The binder, a nanobody, covered a surface where a helix lies beside a short strand, mixing small nonpolar side chains with polar and charged ones and offering backbone groups for hydrogen bonding. That surface belongs to the target, a response regulator transcription factor from Alphaproteobacteria, possibly represented here by a single domain. All structures and effects on binding were computed with a model rather than measured.

Target sequence: MPGHHQRVLIVDDDKAVREALEFALRLQGFCVRVYSGGQELLAGGDLDTAGCVIVDDRMPDMDGLELIDQLRRRAIPVPAILMTSHVTDRLQAQAAVAGVQVVLEKPFLENALAASIQTILGAPDCLPGT

Starting nanobody: QVQLVESGGGLVQAGGSLRLSCAASGSLPSNGWMGWYRQAPGKERELVAAIRRSGKAIYADSVKGRFTISRDNAKNTVYLQMNSLKPEDTAVYYCNFNYLEDRGGFYLVVNYWGKGTPVTVSS

Numbering is sequential along each chain and follows no antibody scheme. Each trial edited the best design so far, called the parent, and edits were carried forward only where stated.

Trial 1 changed Leu100 to Val in the binder's CDR3, where the leucine rested against target Gln92. The short version: likely much worse binding. Valine only grazed Gln92, suggesting that it was too short to fill the space.

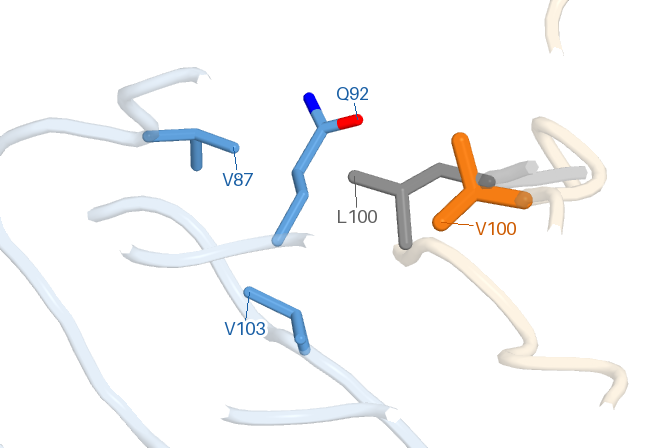
Leu100 to Val, with the old side chain gray, the new one orange, and target Val87, Gln92 and Val103 blue. Dashes in these pictures mark polar contacts in a single prediction; the text goes by what most predictions agree on, which may be fewer bonds.

Trial 2 edited the same Gln92 contact, changing binder Leu100 to Met. The predicted effect on binding was essentially null. Methionine reached target Val87 and Val103 as well as Gln92, though the cost of ordering its flexible chain may have offset the extra packing.

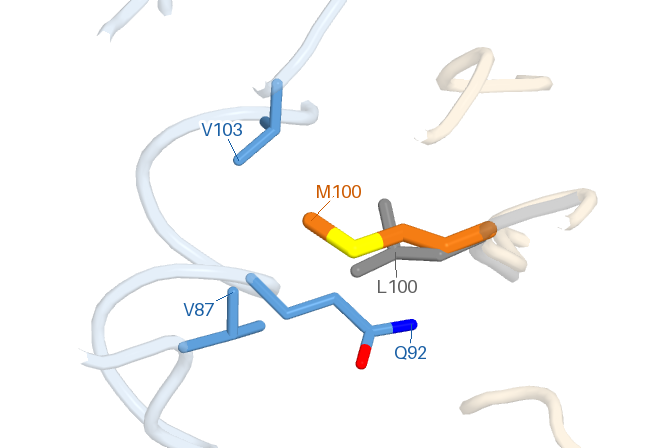
Leu100 to Met beside target Val87, Gln92 and Val103.

Trial 3 changed Met34 to Leu in CDR1, at a position with no lasting target contact. In this model, the edit appeared to leave the nanobody better at binding, and it was kept. Leucine made no lasting contact either, so the contacts did not explain the gain.

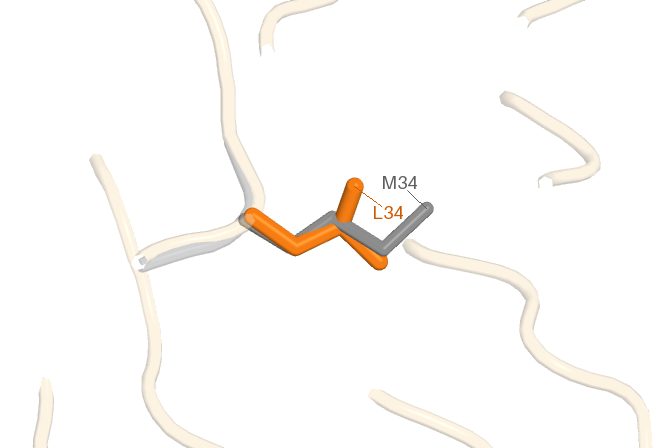
Met34 to Leu, with no target residue near enough to draw.

Trial 4 combined Trp33 to Tyr in CDR1 with Val109 to Asn in CDR3. The tryptophan lay against target Asp89 and Gln92, while the valine touched target Val100, Gln101 and Val102 and paired its backbone with Gln101. With these edits, affinity was expected to decrease. Tyrosine added a hydrogen bond to Asp89 and asparagine bonded to the backbone of target Ala95 and Val100, but packing at binder position 109 shrank and binder Asn111 lost its bond to target Ala96. The new polar contacts may not have repaid the lost nonpolar burial, though neither edit was tested alone.

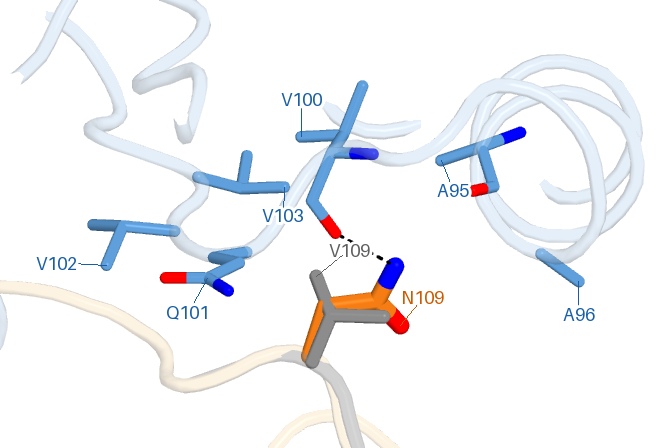
Val109 to Asn near target Ala95, Ala96 and Val100 through Val103.

Trial 5 changed Arg53 to Glu in CDR2, where the arginine had no persistent partner on the target. Introduced into the parent, the edit produced no net change in predicted binding. Glutamate also stayed clear of the target, probably explaining why the charge reversal was tolerated.

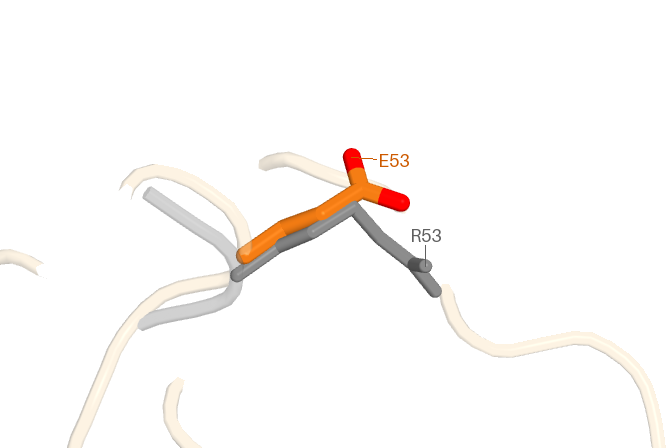
Arg53 to Glu, with no target residue within drawing range.

Trial 6 changed Tyr59 to Ser, at a CDR2 position that made a backbone hydrogen bond to target Arg90. This left modelled binding about where it was. Serine hardly met Arg90, but binder Asn31 and Arg52 gained hydrogen bonds to target Gln92, which may have compensated.

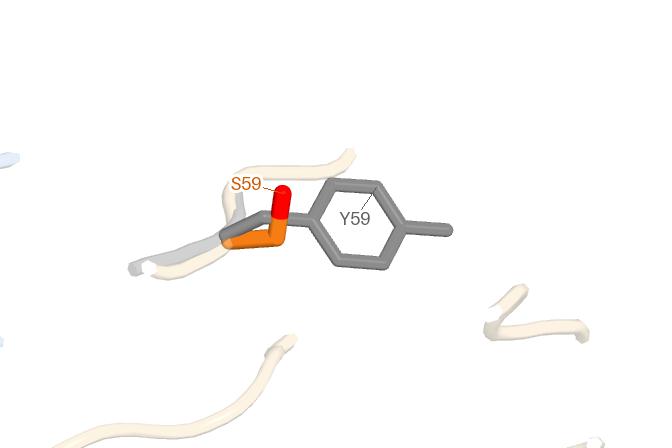
Tyr59 to Ser, with no target residue close enough to show.

Trial 7 paired Asn98 to Arg with Leu100 to Ile in CDR3. The asparagine hydrogen-bonded to target Gln92 and touched Ala96, and the leucine leaned on Gln92. In short, the prediction was far weaker binding. Isoleucine still met Gln92, but arginine traded the asparagine's contacts for target Ala93. Binder Trp33 and Arg45 also lost their packing against target Gln92 and Val97, respectively. The long arginine may have crowded the helix, although isoleucine's different branching could also have mattered.

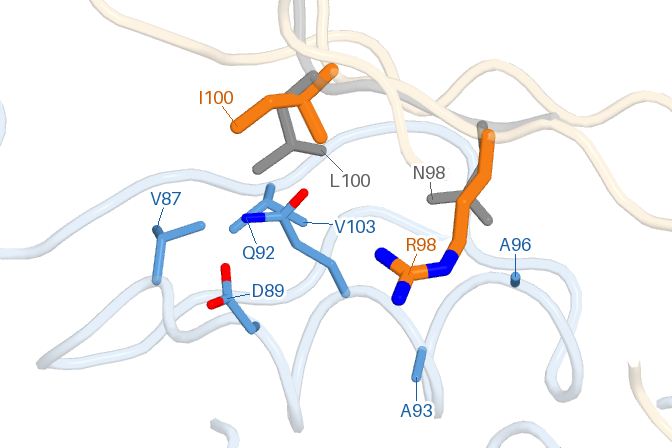
Asn98 to Arg and Leu100 to Ile, with target residues including Gln92, Ala93 and Ala96.

Trial 8 changed Phe106 to Tyr in CDR3, where the ring covered target Val102, Ala115 and Ser116. The computed effect on binding was roughly neutral. Tyrosine retained those contacts, reached target Leu104 and hydrogen-bonded to Thr119. A hydroxyl gives up water to make such a bond, which may have cancelled the benefit.

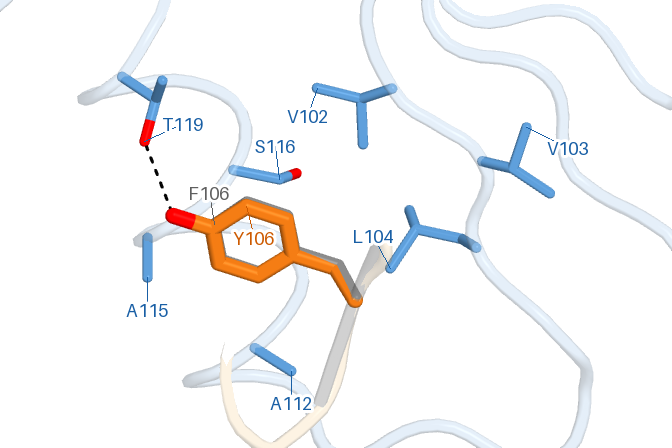
Phe106 to Tyr, with target residues including Val102, Leu104, Ala115, Ser116 and Thr119.

Trial 9 combined Phe106 to Val, removing that same ring, with Leu108 to Thr, at a CDR3 position that only brushed target Gln101, Val102 and Thr119. In the model, the pair left the nanobody much worse at binding. Valine met target Leu104 and Ala112 instead of the ring's partners, and threonine merely skimmed Gln101. Despite new hydrogen bonds elsewhere, binder Asn98 lost its bond to target Gln92, and binder Val109 lost its packing against Val102. Losing the broad aromatic surface was a plausible cause, but it was not isolated.

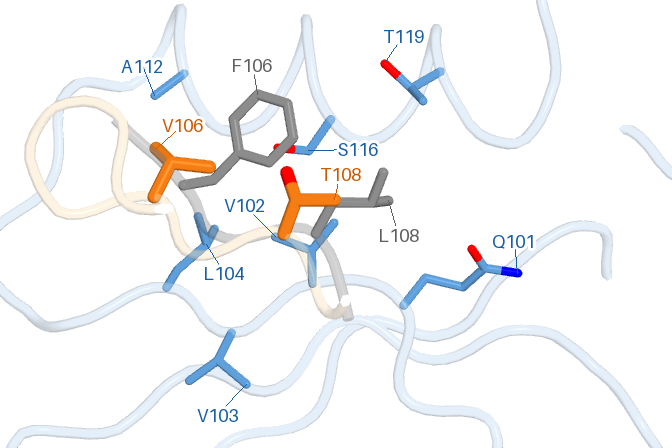
Phe106 to Val and Leu108 to Thr, with target residues including Gln101, Val102, Leu104 and Ala112.

Trial 10 changed binder Val109 to Leu, where the valine lay along target Val100, Gln101 and Val102. Affinity was predicted to increase, and this design became the parent. Leucine preserved the backbone bond with Gln101 and nestled against target Ala95, Ala96 and Val100, although binder Tyr37 lost its bond to target Ala93. The longer nonpolar side chain probably fitted better against the helix's small alanines.

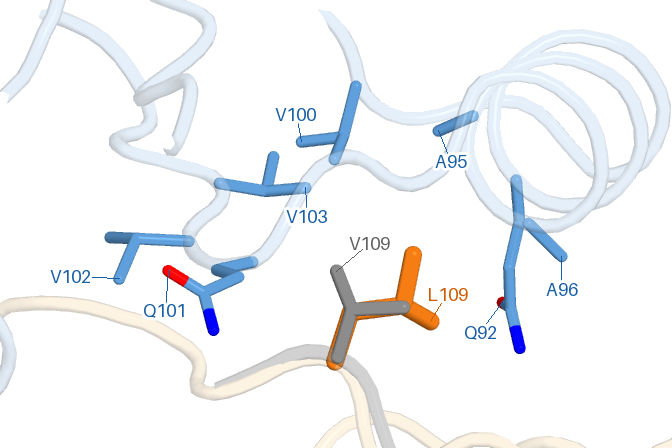
Val109 to Leu, with target residues including Ala95, Ala96, Val100 and Gln101.

Trial 11 joined Trp33 to Leu in CDR1 with Tyr107 to Met in CDR3. In this parent, the tryptophan touched target Asp89 and the tyrosine paired its backbone with target Val103. Together the edits produced a gain in predicted binding, and both were kept. Leucine settled against target Gln92 and Ala93, while methionine retained the backbone bond and added packing against Val103. Binder Tyr37 and Arg52 gained hydrogen bonds to Ala93 and Gln92, respectively, and binder Ile58 met target Arg90. Slimmer side chains may have let the surfaces seat more closely, but neither edit could be credited alone.

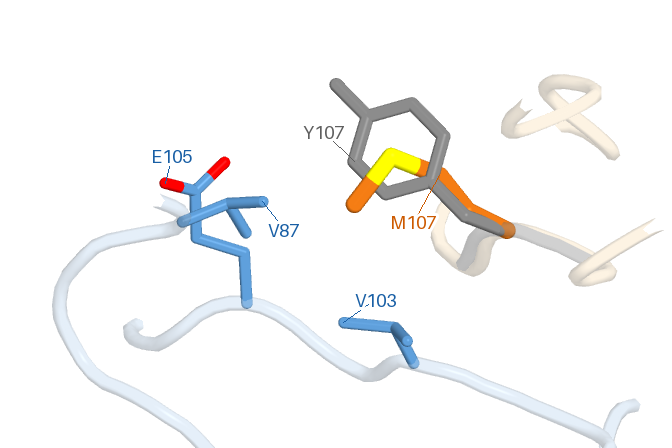
Tyr107 to Met beside target Val87, Val103 and Glu105.

Trial 12 changed binder Asn98 to Tyr, replacing the amide that bonded to target Gln92 and touched Ala96. Placed in the parent, it shifted modelled binding sharply for the worse. Tyrosine contacted both residues and bonded to the Gln92 backbone, but three binder-to-target contacts disappeared: Leu33 with Ala93, Arg52 with Gln92, and Ile58 with Arg90. The bulky ring probably displaced its neighbours from the helix.

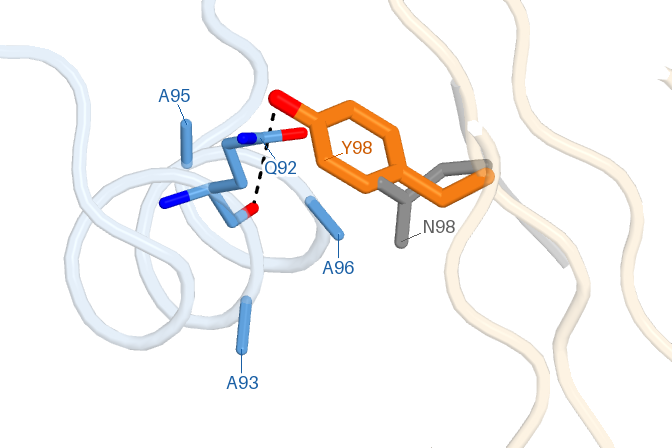
Asn98 to Tyr beside target Gln92, Ala93, Ala95 and Ala96.

Trial 13 combined Arg52 to Trp with Ile58 to Glu in CDR2. The arginine formed a salt bridge with target Asp89 and a hydrogen bond to Gln92, and the isoleucine lay against Asp89 and Arg90. The prediction, briefly, was much poorer binding. The model could not place this variant reliably, leaving its contacts unknown. Removing a positive charge while adding a negative one near Asp89 was a possible cause.

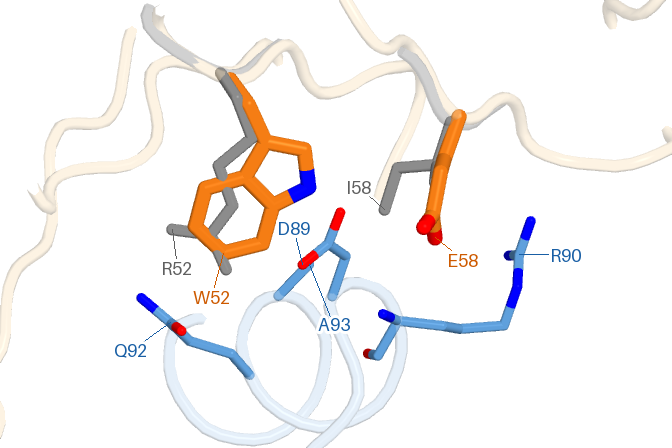
Arg52 to Trp and Ile58 to Glu, laid onto the parent's pose beside target Asp89, Arg90, Gln92 and Ala93.

Trial 14 changed binder Leu108 to Arg, where the leucine had only glancing contact with target Gln101, Val102 and Thr119. The computed effect on binding was negligible. Arginine just brushed Gln101, suggesting that this side chain contributed little to the interface.

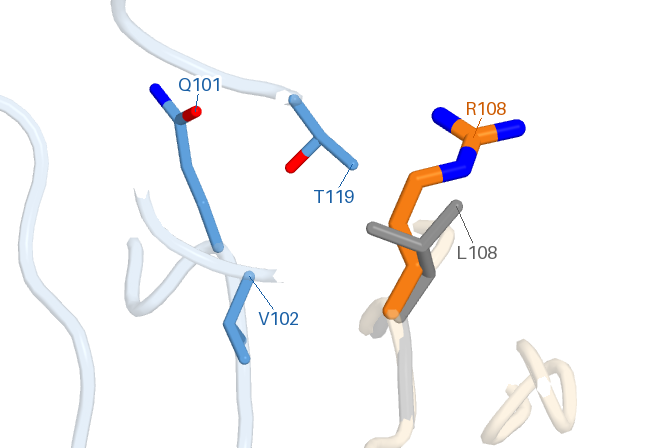
Leu108 to Arg near target Gln101, Val102 and Thr119.

Trial 15 paired Leu33 to Val in CDR1 with Ile58 to His in CDR2. The leucine sat against target Gln92 and Ala93, and the isoleucine against Asp89 and Arg90. In this model, the nanobody appeared far worse at binding. No dependable bound arrangement emerged. Valine's shorter reach or histidine's polar ring might have spoiled the fit along the helix.

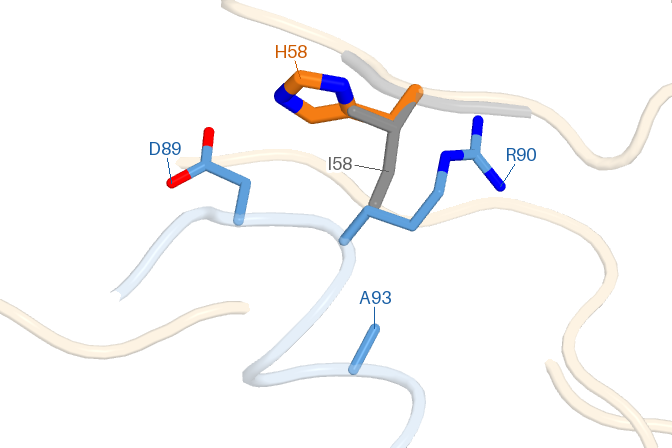
Ile58 to His, laid onto the parent's pose beside target Asp89, Arg90 and Ala93.

Trial 16 combined Lys56 to Tyr in CDR2 with Asn98 to Ile in CDR3. The lysine formed a salt bridge with target Asp89, and the asparagine bonded to target Gln92 and touched Ala96. With both edits, affinity was expected to fall. Tyrosine scarcely reached Asp89, while isoleucine packed against Gln92 and Ala96 and made a backbone hydrogen bond to Gln92. Binder Tyr37 and Arg52 gained packing, and binder Leu109 exchanged target Ala96 for Val100. Losing the salt bridge, the amide or both may have outweighed these additions.

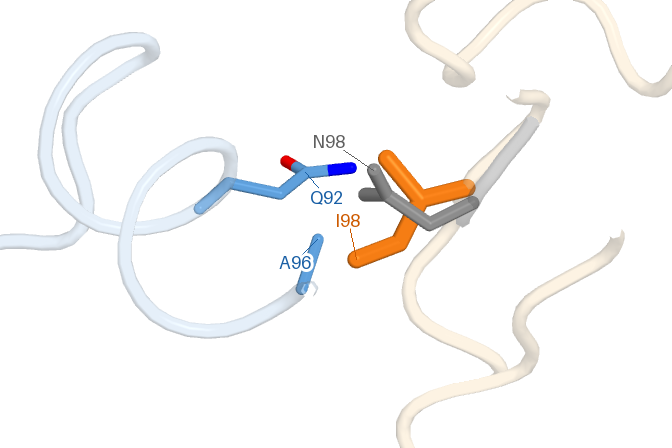
Asn98 to Ile beside target Gln92 and Ala96.

The best design overall came from trial 11 and carried Trp33 to Leu, Met34 to Leu, Tyr107 to Met and Val109 to Leu. It was predicted to bind far better than the starting nanobody, with a confidently modelled interface.

Final nanobody: QVQLVESGGGLVQAGGSLRLSCAASGSLPSNGLLGWYRQAPGKERELVAAIRRSGKAIYADSVKGRFTISRDNAKNTVYLQMNSLKPEDTAVYYCNFNYLEDRGGFMLLVNYWGKGTPVTVSS

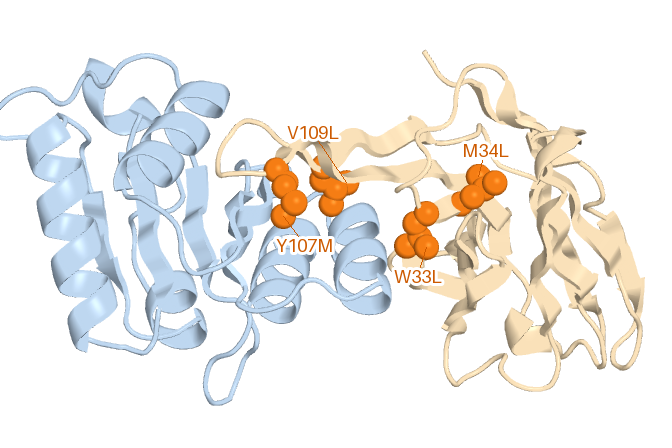
The whole final complex, with the target pale blue, the binder pale orange and the side chains that differ from the start as orange spheres.

Along the target's helix, the predictions favored positive charges at binder positions 52 and 56 facing Asp89, and a compact asparagine at 98 bonding to Gln92. Around these they favored nonpolar side chains of adequate reach: binder Leu33, Ile58, Leu100 (or methionine) and Leu109. Binder Tyr37, Arg45, Leu47, Asn111 and Trp113 completed the cover over target Ala93, Ala96 and Val97. Along the strand, the favored arrangement paired the backbones of binder Met107 and Leu109 with target Val103 and Gln101, and set an aromatic ring at binder position 106 over target Val102. Binder Leu34 was also preferred, despite having no steady contact.

The predictions argued against bulk at binder position 98, shortening at 100 or 106, a polar side chain at 109, and loss of positive charge near target Asp89. Of these warnings, only those at 98 and 100 rested on single edits. Binder positions 53, 59 and 108 tolerated the individual edits tried, and an added hydrogen bond was no guarantee of better predicted binding.